# Refining a nanobody against a RelE/ParE family toxin

The target was a type II toxin-antitoxin system RelE/ParE family toxin from Verrucomicrobiota. The site lay on its helices, where acidic side chains sit alongside aromatic and aliphatic ones.

Target sequence: MAKKLVISEEAESDLEDIWDYIAMDSPLKADRFIDQLFRKCLDLSELDGVGRQRNELYQGLLSLPHKKFVIFFTREKSKVNIVRILRGSRDLDPLFEDG

Starting nanobody (VHH): QVQLQESGGGLVQPGGSLRLSCAASGSTSNIFRMGWYRQVPGKERELVATIGSLGSTNFADSARGRFTISRGNAKNTVYLQMNNLKPEDTAVYYCWSLQLVDGLISTWGQGTQVTVSS

Modelled complex:
């Protein structure tokens, strides 16, 4: 039932940026928030049918919100790929035009 | 879990330099971030510098411009180069690591004393 969770280099970079931003205020809060995001990603690898379709951005893309951020991912037979983790207020069209 | 071993602490004169090393051993996969915190007796631990798995760095204001952080070839060792040391840099320096495994796991070293005095 559980799929392999794969975090792309771009999504890992997003996580590093999020950690750095929050850690300016509190490294403890940054740890907690990254933990929450990562646990959401793990949940996606264990549960089918979760996520809003975002085919308007590119075909097969799914999203799941968490606080001010949105987890963008794809789901395949054997794995869940975390593509990006971005603030929900960003203009998303340029970020996904090539993919 | 990882185990963290610090080295490089000691006594140094104001204006001097020290290089701290931290080696991670054990289950070192999925290390998301490593770095250094420091603690003065009676105060809370504070971030000094961190470096991410992709090389991004974060520095406390007190360290920026004087300290640099880098990773070794195998990515399981982190170095803190401390230049132009001041008496207020005196503290116990702790290596720290953060892993993304089955949840987020943080690990601390036992600490190494840095003393800056004439």
């Amino acid at each position: 039932m559980a799929k392999k969770l794969v975090i792309s280099e771009e999504a890992e970079s997003d996580l590093e940026d999020i950690w750095d931003y929050i850690a300016m205020d509190s490294p403890l809060k940054a740890d907690r928030f990254i933990d929450q995001l990562f646990r959401k990603c793990l949940d996606l690898s264990e549960l089918d049918g979760v996520g809003r379709q975002r085919n308007e951005l590119y075909q097969g893309l799914l999203s799941l919100p968490h606080k001010k951020f949105v987890i963008f991912f794809t789901r395949e037979k054997s794995k869940v790929n975390i593509v990006r983790i971005l603030r929900g207020s960003r203009d998303l069209d340029p970020l996904f035009e090539d993919g | 879990q990882v185990q963290l071993q610090e080295s490089g602490g000691g006594l140094v004169q104001p204006g001097g330099s020290l290089r701290l090393s931290c080696a991670a051993s054990g289950s070192t996969s999925n290390i998301f971030r490593m770095g250094w915190y420091r603690q003065v007796p009676g105060k809370e631990r504070e971030l000094v510098a961190t470096i991410g798995s992709l090389g991004s760095t974060n520095f406390a204001d007190s360290a920026r411009g004087r300290f640099t952080i880098s990773r070794g070839n195998a990515k399981n060792t982190v170095y803190l180069q401390m230049n132009n040391l001041k008496p207020e840099d005196t503290a116990v320096y702790y290596c720290w690591s953060l892993q993304l495994v089955d949840g987020l796991i943080s690990t601390w070293g036992q600490g190494t004393q840095v003393t800056v005095s004439s």

Residues are numbered sequentially along each chain, not by an antibody scheme. All structures and binding effects here came from computation rather than measurement.

In the starting model, the nanobody's CDR1 and CDR2 loops gathered around target E16, W19 and D20. Its framework touched target P27, and CDR3 reached target D31, I34, D35 and F38. Each variant carried one swap in the nanobody and was compared with the baseline, the best design up to that point.

## 1. L54M

L54M, in CDR2, was computed to be strongly favorable. Leucine had rested against target E12, S13 and E16, with a backbone hydrogen bond to E16. Methionine kept all of this and also reached E9, while nearby binder S56 gained packing and a backbone hydrogen bond with E16. Glutamates have nonpolar stems, and a long, flexible side chain probably lay along them more easily than a branched one. This variant became the baseline.

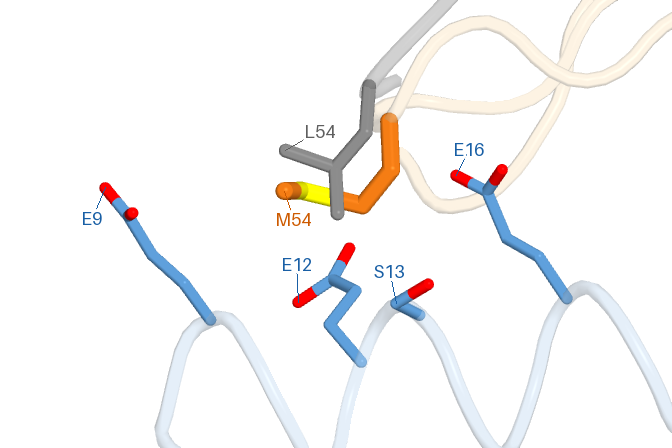
L54M beside target E9, E12, S13 and E16, with the old side chain gray, the new one orange and target residues blue. These views use one predicted model apiece and draw its polar contacts as dashes; only those that persist from model to model count as bonds in the text.

## 2. R33Y

The computed effect of R33Y, in CDR1, was strongly unfavorable. Arginine had lain against target W19 and formed a salt bridge with D20. With tyrosine, the nanobody could not be placed reliably. Losing the positive charge beside an aspartate was a plausible cause, as was the rigid ring.

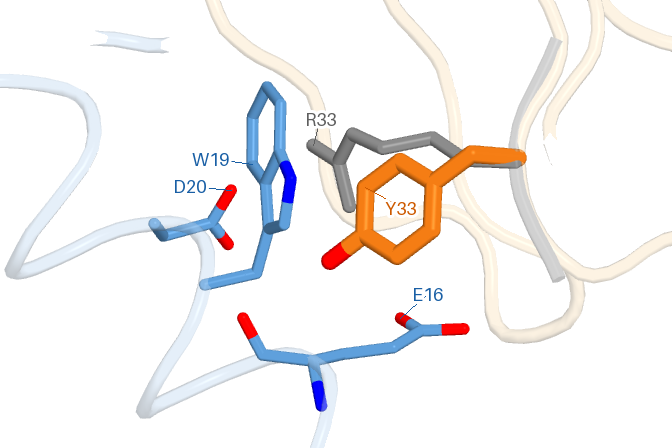
R33Y, overlaid on the earlier design's pose, with target E16, W19 and D20.

## 3. G52K

G52K, in CDR2, came out as highly unfavorable in the calculation. Glycine had only grazed target E16, and the lysine variant had no dependable pose. A positive charge might seem suited to this acidic surface, but there may have been no room for a side chain.

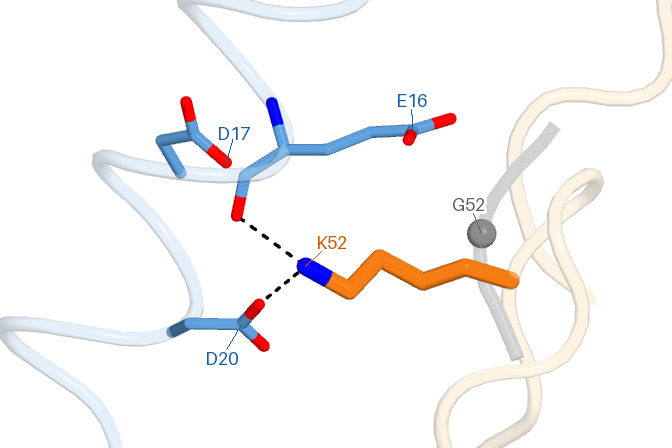
G52K near target E16, D17 and D20.

## 4. L98R

In CDR3, L98R was computed to be very unfavorable. Leucine had leaned on target D31. Arginine kept that contact and added a salt bridge to it, while binder L104 lost its own contact with D31. The contacts did not fully explain so large a penalty, although an exposed salt bridge often fails to repay the cost of shedding water.

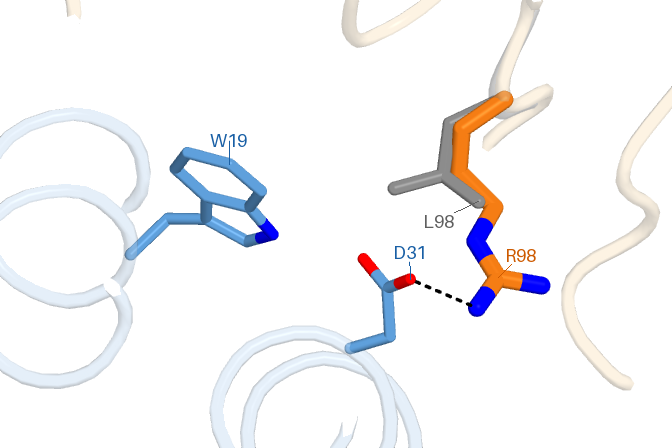
L98R with target W19 and D31.

## 5. S56K

A strongly unfavorable effect was computed for S56K, in CDR2. Serine had nestled against target E16 and hydrogen-bonded to both E16 and D20. Lysine traded those contacts for a hydrogen bond to S13 and a salt bridge with D17. The short serine's close network was apparently worth more than a new charge pair.

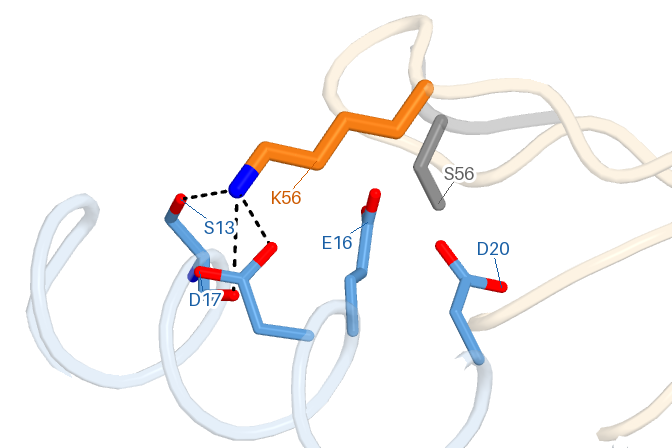
S56K among target S13, E16, D17 and D20.

## 6. L104N

L104N, in CDR3, was computed to be unfavorable. Leucine had touched target D31, I34 and D35, with a backbone hydrogen bond to D35. Asparagine made no lasting contact with the target, and new contacts from binder F32 to target E12 and binder I105 to target D35 did not compensate. A polar amide seemed a poor match for this spot.

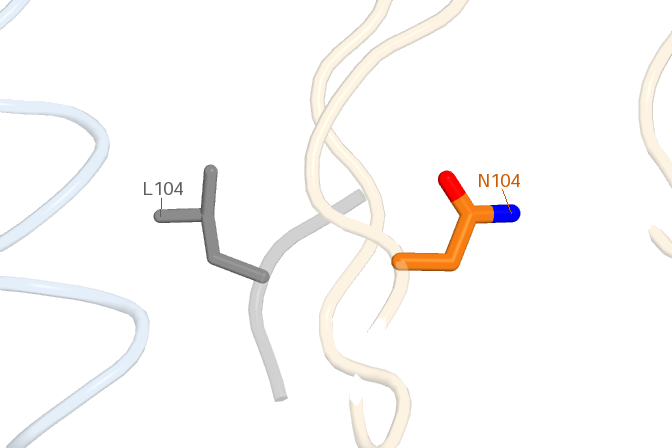
L104N, with the old binder overlaid on the new pose and no target residue close enough to be drawn.

## 7. F32Y

For F32Y, in CDR1, the computed change was sharply unfavorable. Phenylalanine had fitted among target L15, E16, W19 and I34, and tyrosine left the pose uncertain. The added hydroxyl may have crowded this largely nonpolar patch or been buried without a partner.

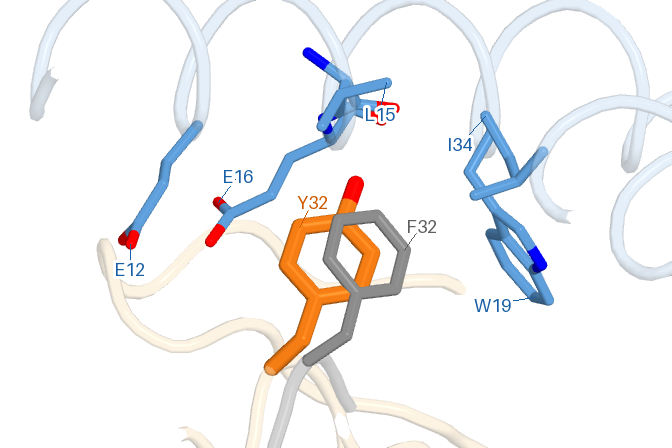
F32Y amid target E12, L15, E16, W19 and I34.

## 8. G52N

G52N was computed to be strongly unfavorable. Glycine's slight contact with target E16 gave way to a model with no trustworthy placement. Asparagine is neutral and shorter than lysine, so charge and length alone were unlikely to explain the trouble at this CDR2 position.

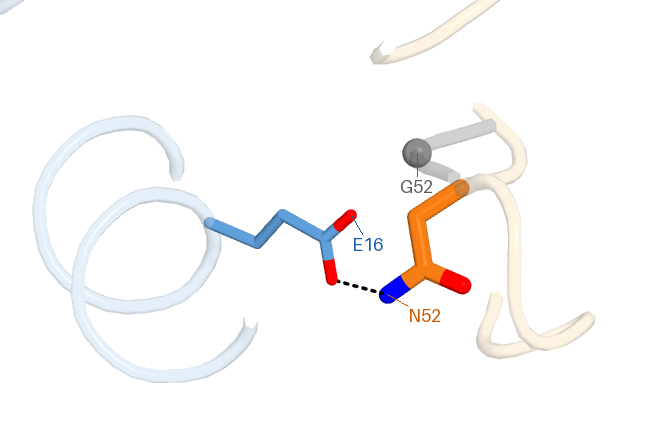
G52N next to target E16.

## 9. M54Y

The calculation rated M54Y as highly unfavorable. Methionine had stretched along target E9, E12, S13 and E16, whereas tyrosine yielded no convincing complex. A broad, stiff ring presumably could not follow the helix surface as an aliphatic chain did.

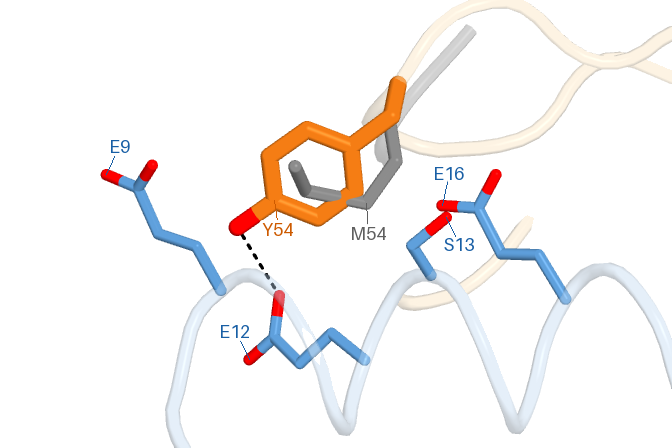
M54Y with target E9, E12, S13 and E16.

## 10. L98W

L98W proved strongly unfavorable in the computation. Leucine's contact with target D31 was modest, yet with tryptophan the binding pose became unreliable. Both arginine and tryptophan are larger than leucine, which suggested limited space at this point in CDR3.

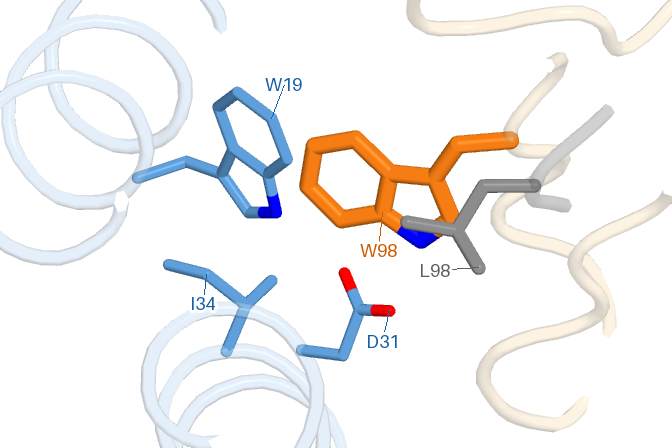
L98W near target W19, D31 and I34.

## 11. M54R

M54R carried a very unfavorable computed effect. Arginine kept methionine's contacts with target S13 and E16 and added a hydrogen bond to S13. However, it lost E9 and E12 and formed no salt bridge. Binder S56 also lost its packing and backbone bond with target E16, and binder L98 lost touch with target D31. Despite the surrounding acids, this position seemed to reward nonpolar packing over charge.

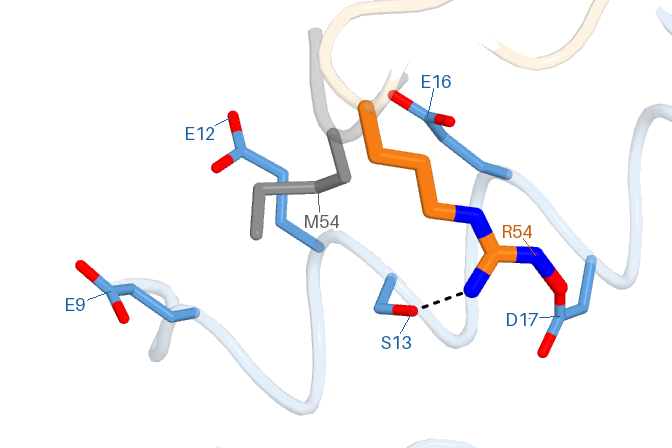
M54R alongside target E9, E12, S13, E16 and D17.

## 12. G52I

Computed binding changed very unfavorably with G52I. Glycine had just brushed target E16, and isoleucine gave no credible pose. Charged, polar and nonpolar replacements had now fared alike, suggesting that the loop needed glycine's small size or its backbone freedom.

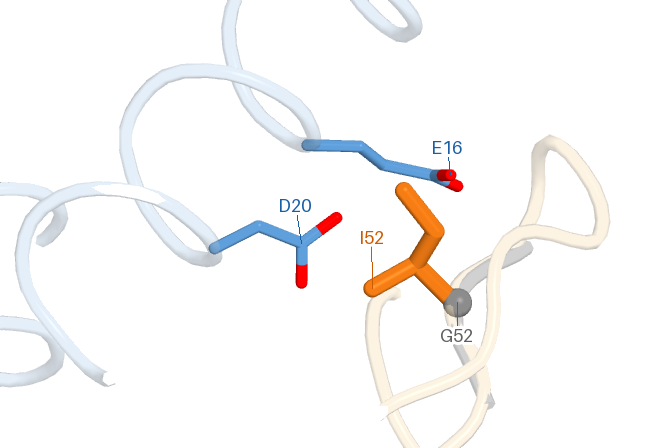
G52I, overlaid on the earlier design's pose, with target E16 and D20.

## 13. N58F

N58F, in CDR2, was computed to be favorable. In the baseline, asparagine had touched only target W19, while phenylalanine covered W19, A23 and P27. Burying more of this nonpolar patch probably outweighed the losses elsewhere: a hydrogen bond from binder S53 to target E16, and the contact of binder L98 with target D31. The swap joined L54M in the baseline.

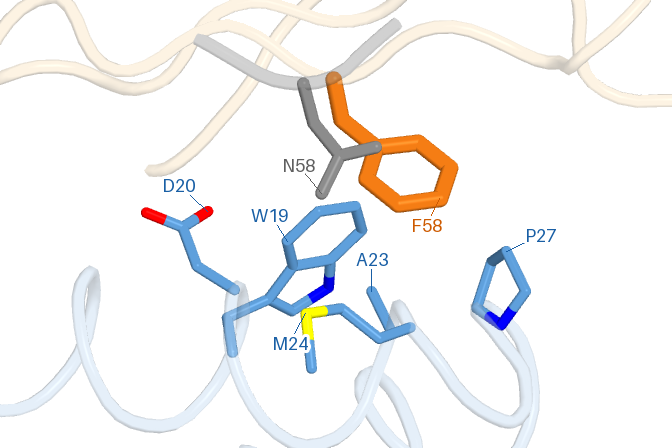
N58F with target W19, D20, A23, M24 and P27.

## 14. L100I

The computed result for L100I, in CDR3, was strongly unfavorable. Both isomers rested on target F38. Elsewhere, binder F58 shifted from target P27 to M24, and binder S53 regained a hydrogen bond to target E16 as binder G55 lost a backbone bond to it. These changes did not explain the size of the effect, though isoleucine's branch near the backbone may have strained the loop.

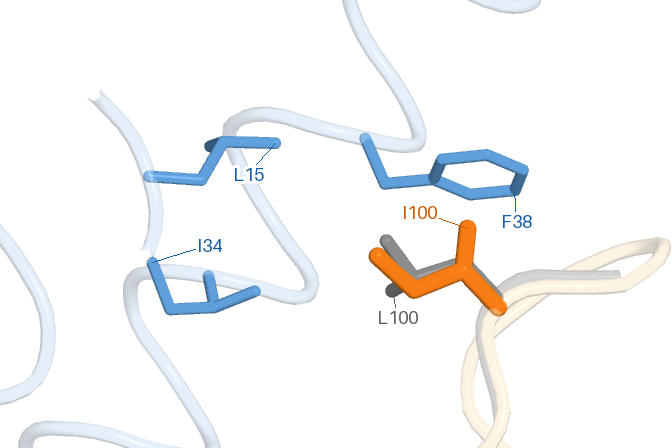
L100I near target L15, I34 and F38.

## 15. L104A

L104A was computed to have a favorable effect. In this baseline, leucine touched only target D35, and alanine preserved both the packing and the backbone hydrogen bond. Binder D102 gained a backbone hydrogen bond to target R39, so a smaller, still nonpolar residue may have let CDR3 settle better.

Binder S53, G55 and F58 shifted as they had with L100I, so those shifts were unlikely to explain the gain. Binder S56 also stopped packing against target E16. L104A was carried into the baseline.

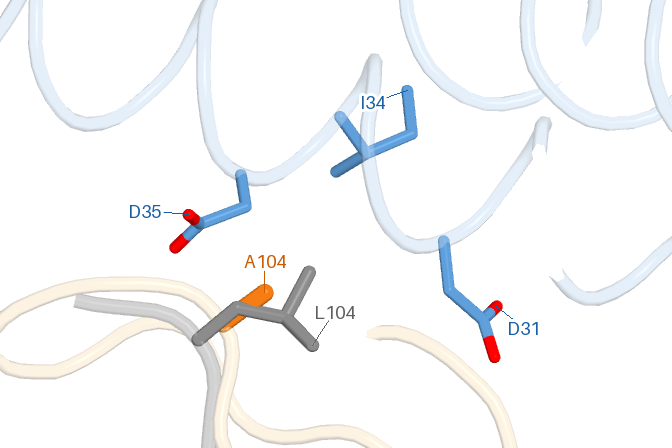
L104A beside target D31, I34 and D35.

## 16. A104S

An unfavorable change was computed for A104S. Serine retained alanine's contacts with target D35 and added another hydrogen bond to it. That bond may not have repaid the cost of removing water from the hydroxyl. As with asparagine, a polar residue did worse here than the nonpolar one it replaced.

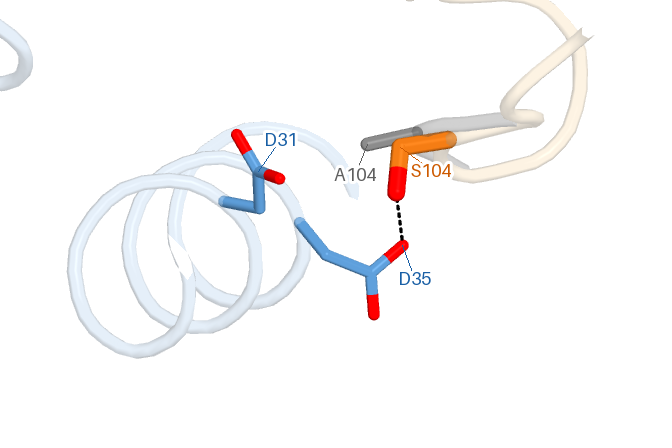
A104S with target D31 and D35.

## 17. V101I

V101I, in CDR3, was computed to be essentially neutral. Valine and isoleucine both only skimmed target F38 and L42, although binder S56 regained packing with target E16. The extra carbon apparently found little to bury at the edge of the interface, and the baseline kept valine.

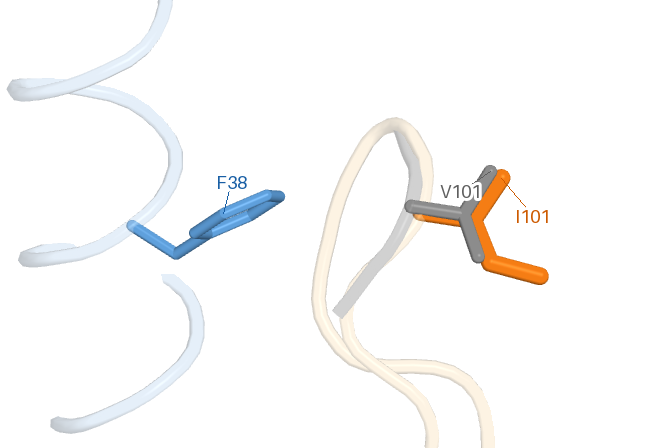
V101I near target F38.

## 18. R33K

The computed effect of R33K was about neutral. Lysine preserved arginine's contact with target W19 and its salt bridge with D20, and also touched E16. Added contacts from binder F58 to target D20 and binder W96 to target W19 brought no clear benefit. Set beside the tyrosine variant, this suggested that a long, positive side chain was what mattered. Arginine stayed in the baseline.

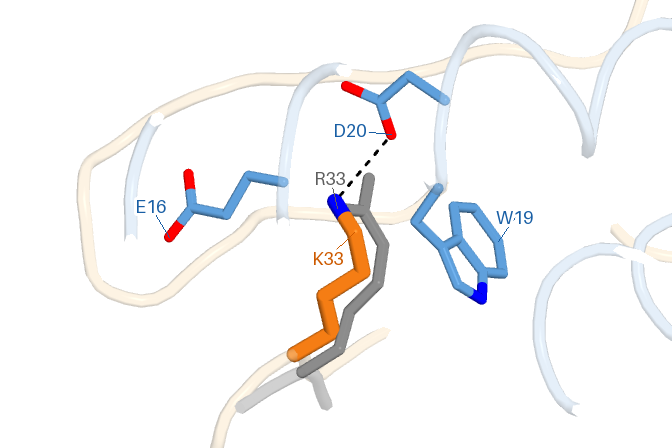
R33K with target E16, W19 and D20.

## 19. F32L

F32L was computed to be unfavorable. Phenylalanine had spanned target L15, E16, W19 and I34, but leucine reached only L15. Binder A104 picked up a contact with target I34 without making up the loss. Leucine seemed to underfill a space for which tyrosine had been too large or too polar.

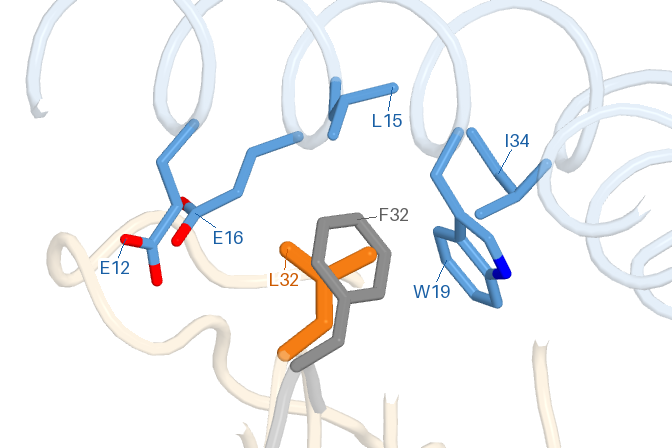
F32L amid target E12, L15, E16, W19 and I34.

## The resulting design and what the predictions favored

The best design was L54M+N58F+L104A. Its predicted binding was far more favorable than that of the starting nanobody, and its interface was modelled with confidence.

Final sequence: QVQLQESGGGLVQPGGSLRLSCAASGSTSNIFRMGWYRQVPGKERELVATIGSMGSTFFADSARGRFTISRGNAKNTVYLQMNNLKPEDTAVYYCWSLQLVDGAISTWGQGTQVTVSS

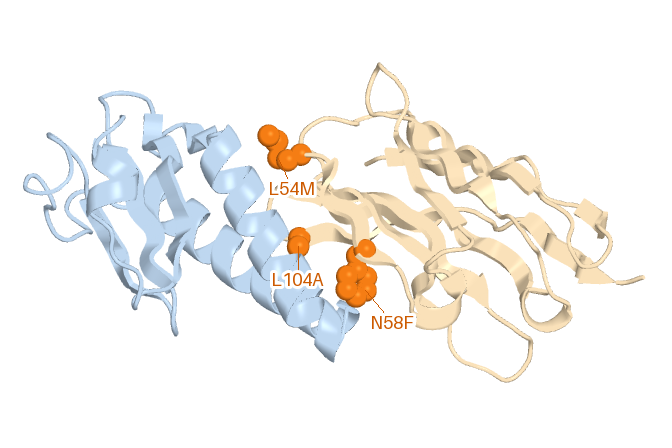
The whole final complex, with the target pale blue, the binder pale orange and the L54M+N58F+L104A side chains as orange spheres.

The predictions favored surrounding target W19 with binder F32, R33, T50 and F58. Position 32 suited an aromatic ring without a hydroxyl, and position 58 suited a ring extending toward target A23 and M24. Position 33 took either arginine or lysine to pair with target D20.

Along the acidic stretch from target E9 to D20, the models favored a flexible, nonpolar methionine at binder position 54 and glycine at 52, with S53 and S56 supplying short hydrogen bonds. In CDR3, they preferred leucine at 98, leucine at 100 against target F38, and a small nonpolar residue at 104. The backbone of binder A104 and D102 bonded to target D35 and R39, respectively.

The swaps to avoid, by these predictions, were replacements for binder G52, large rings at 33, 54 or 98, isoleucine at 100 and polar residues at 104. Although the site was acidic, new positive charges at 52, 54, 56 and 98 were all computed to be strongly unfavorable, even when they formed a salt bridge.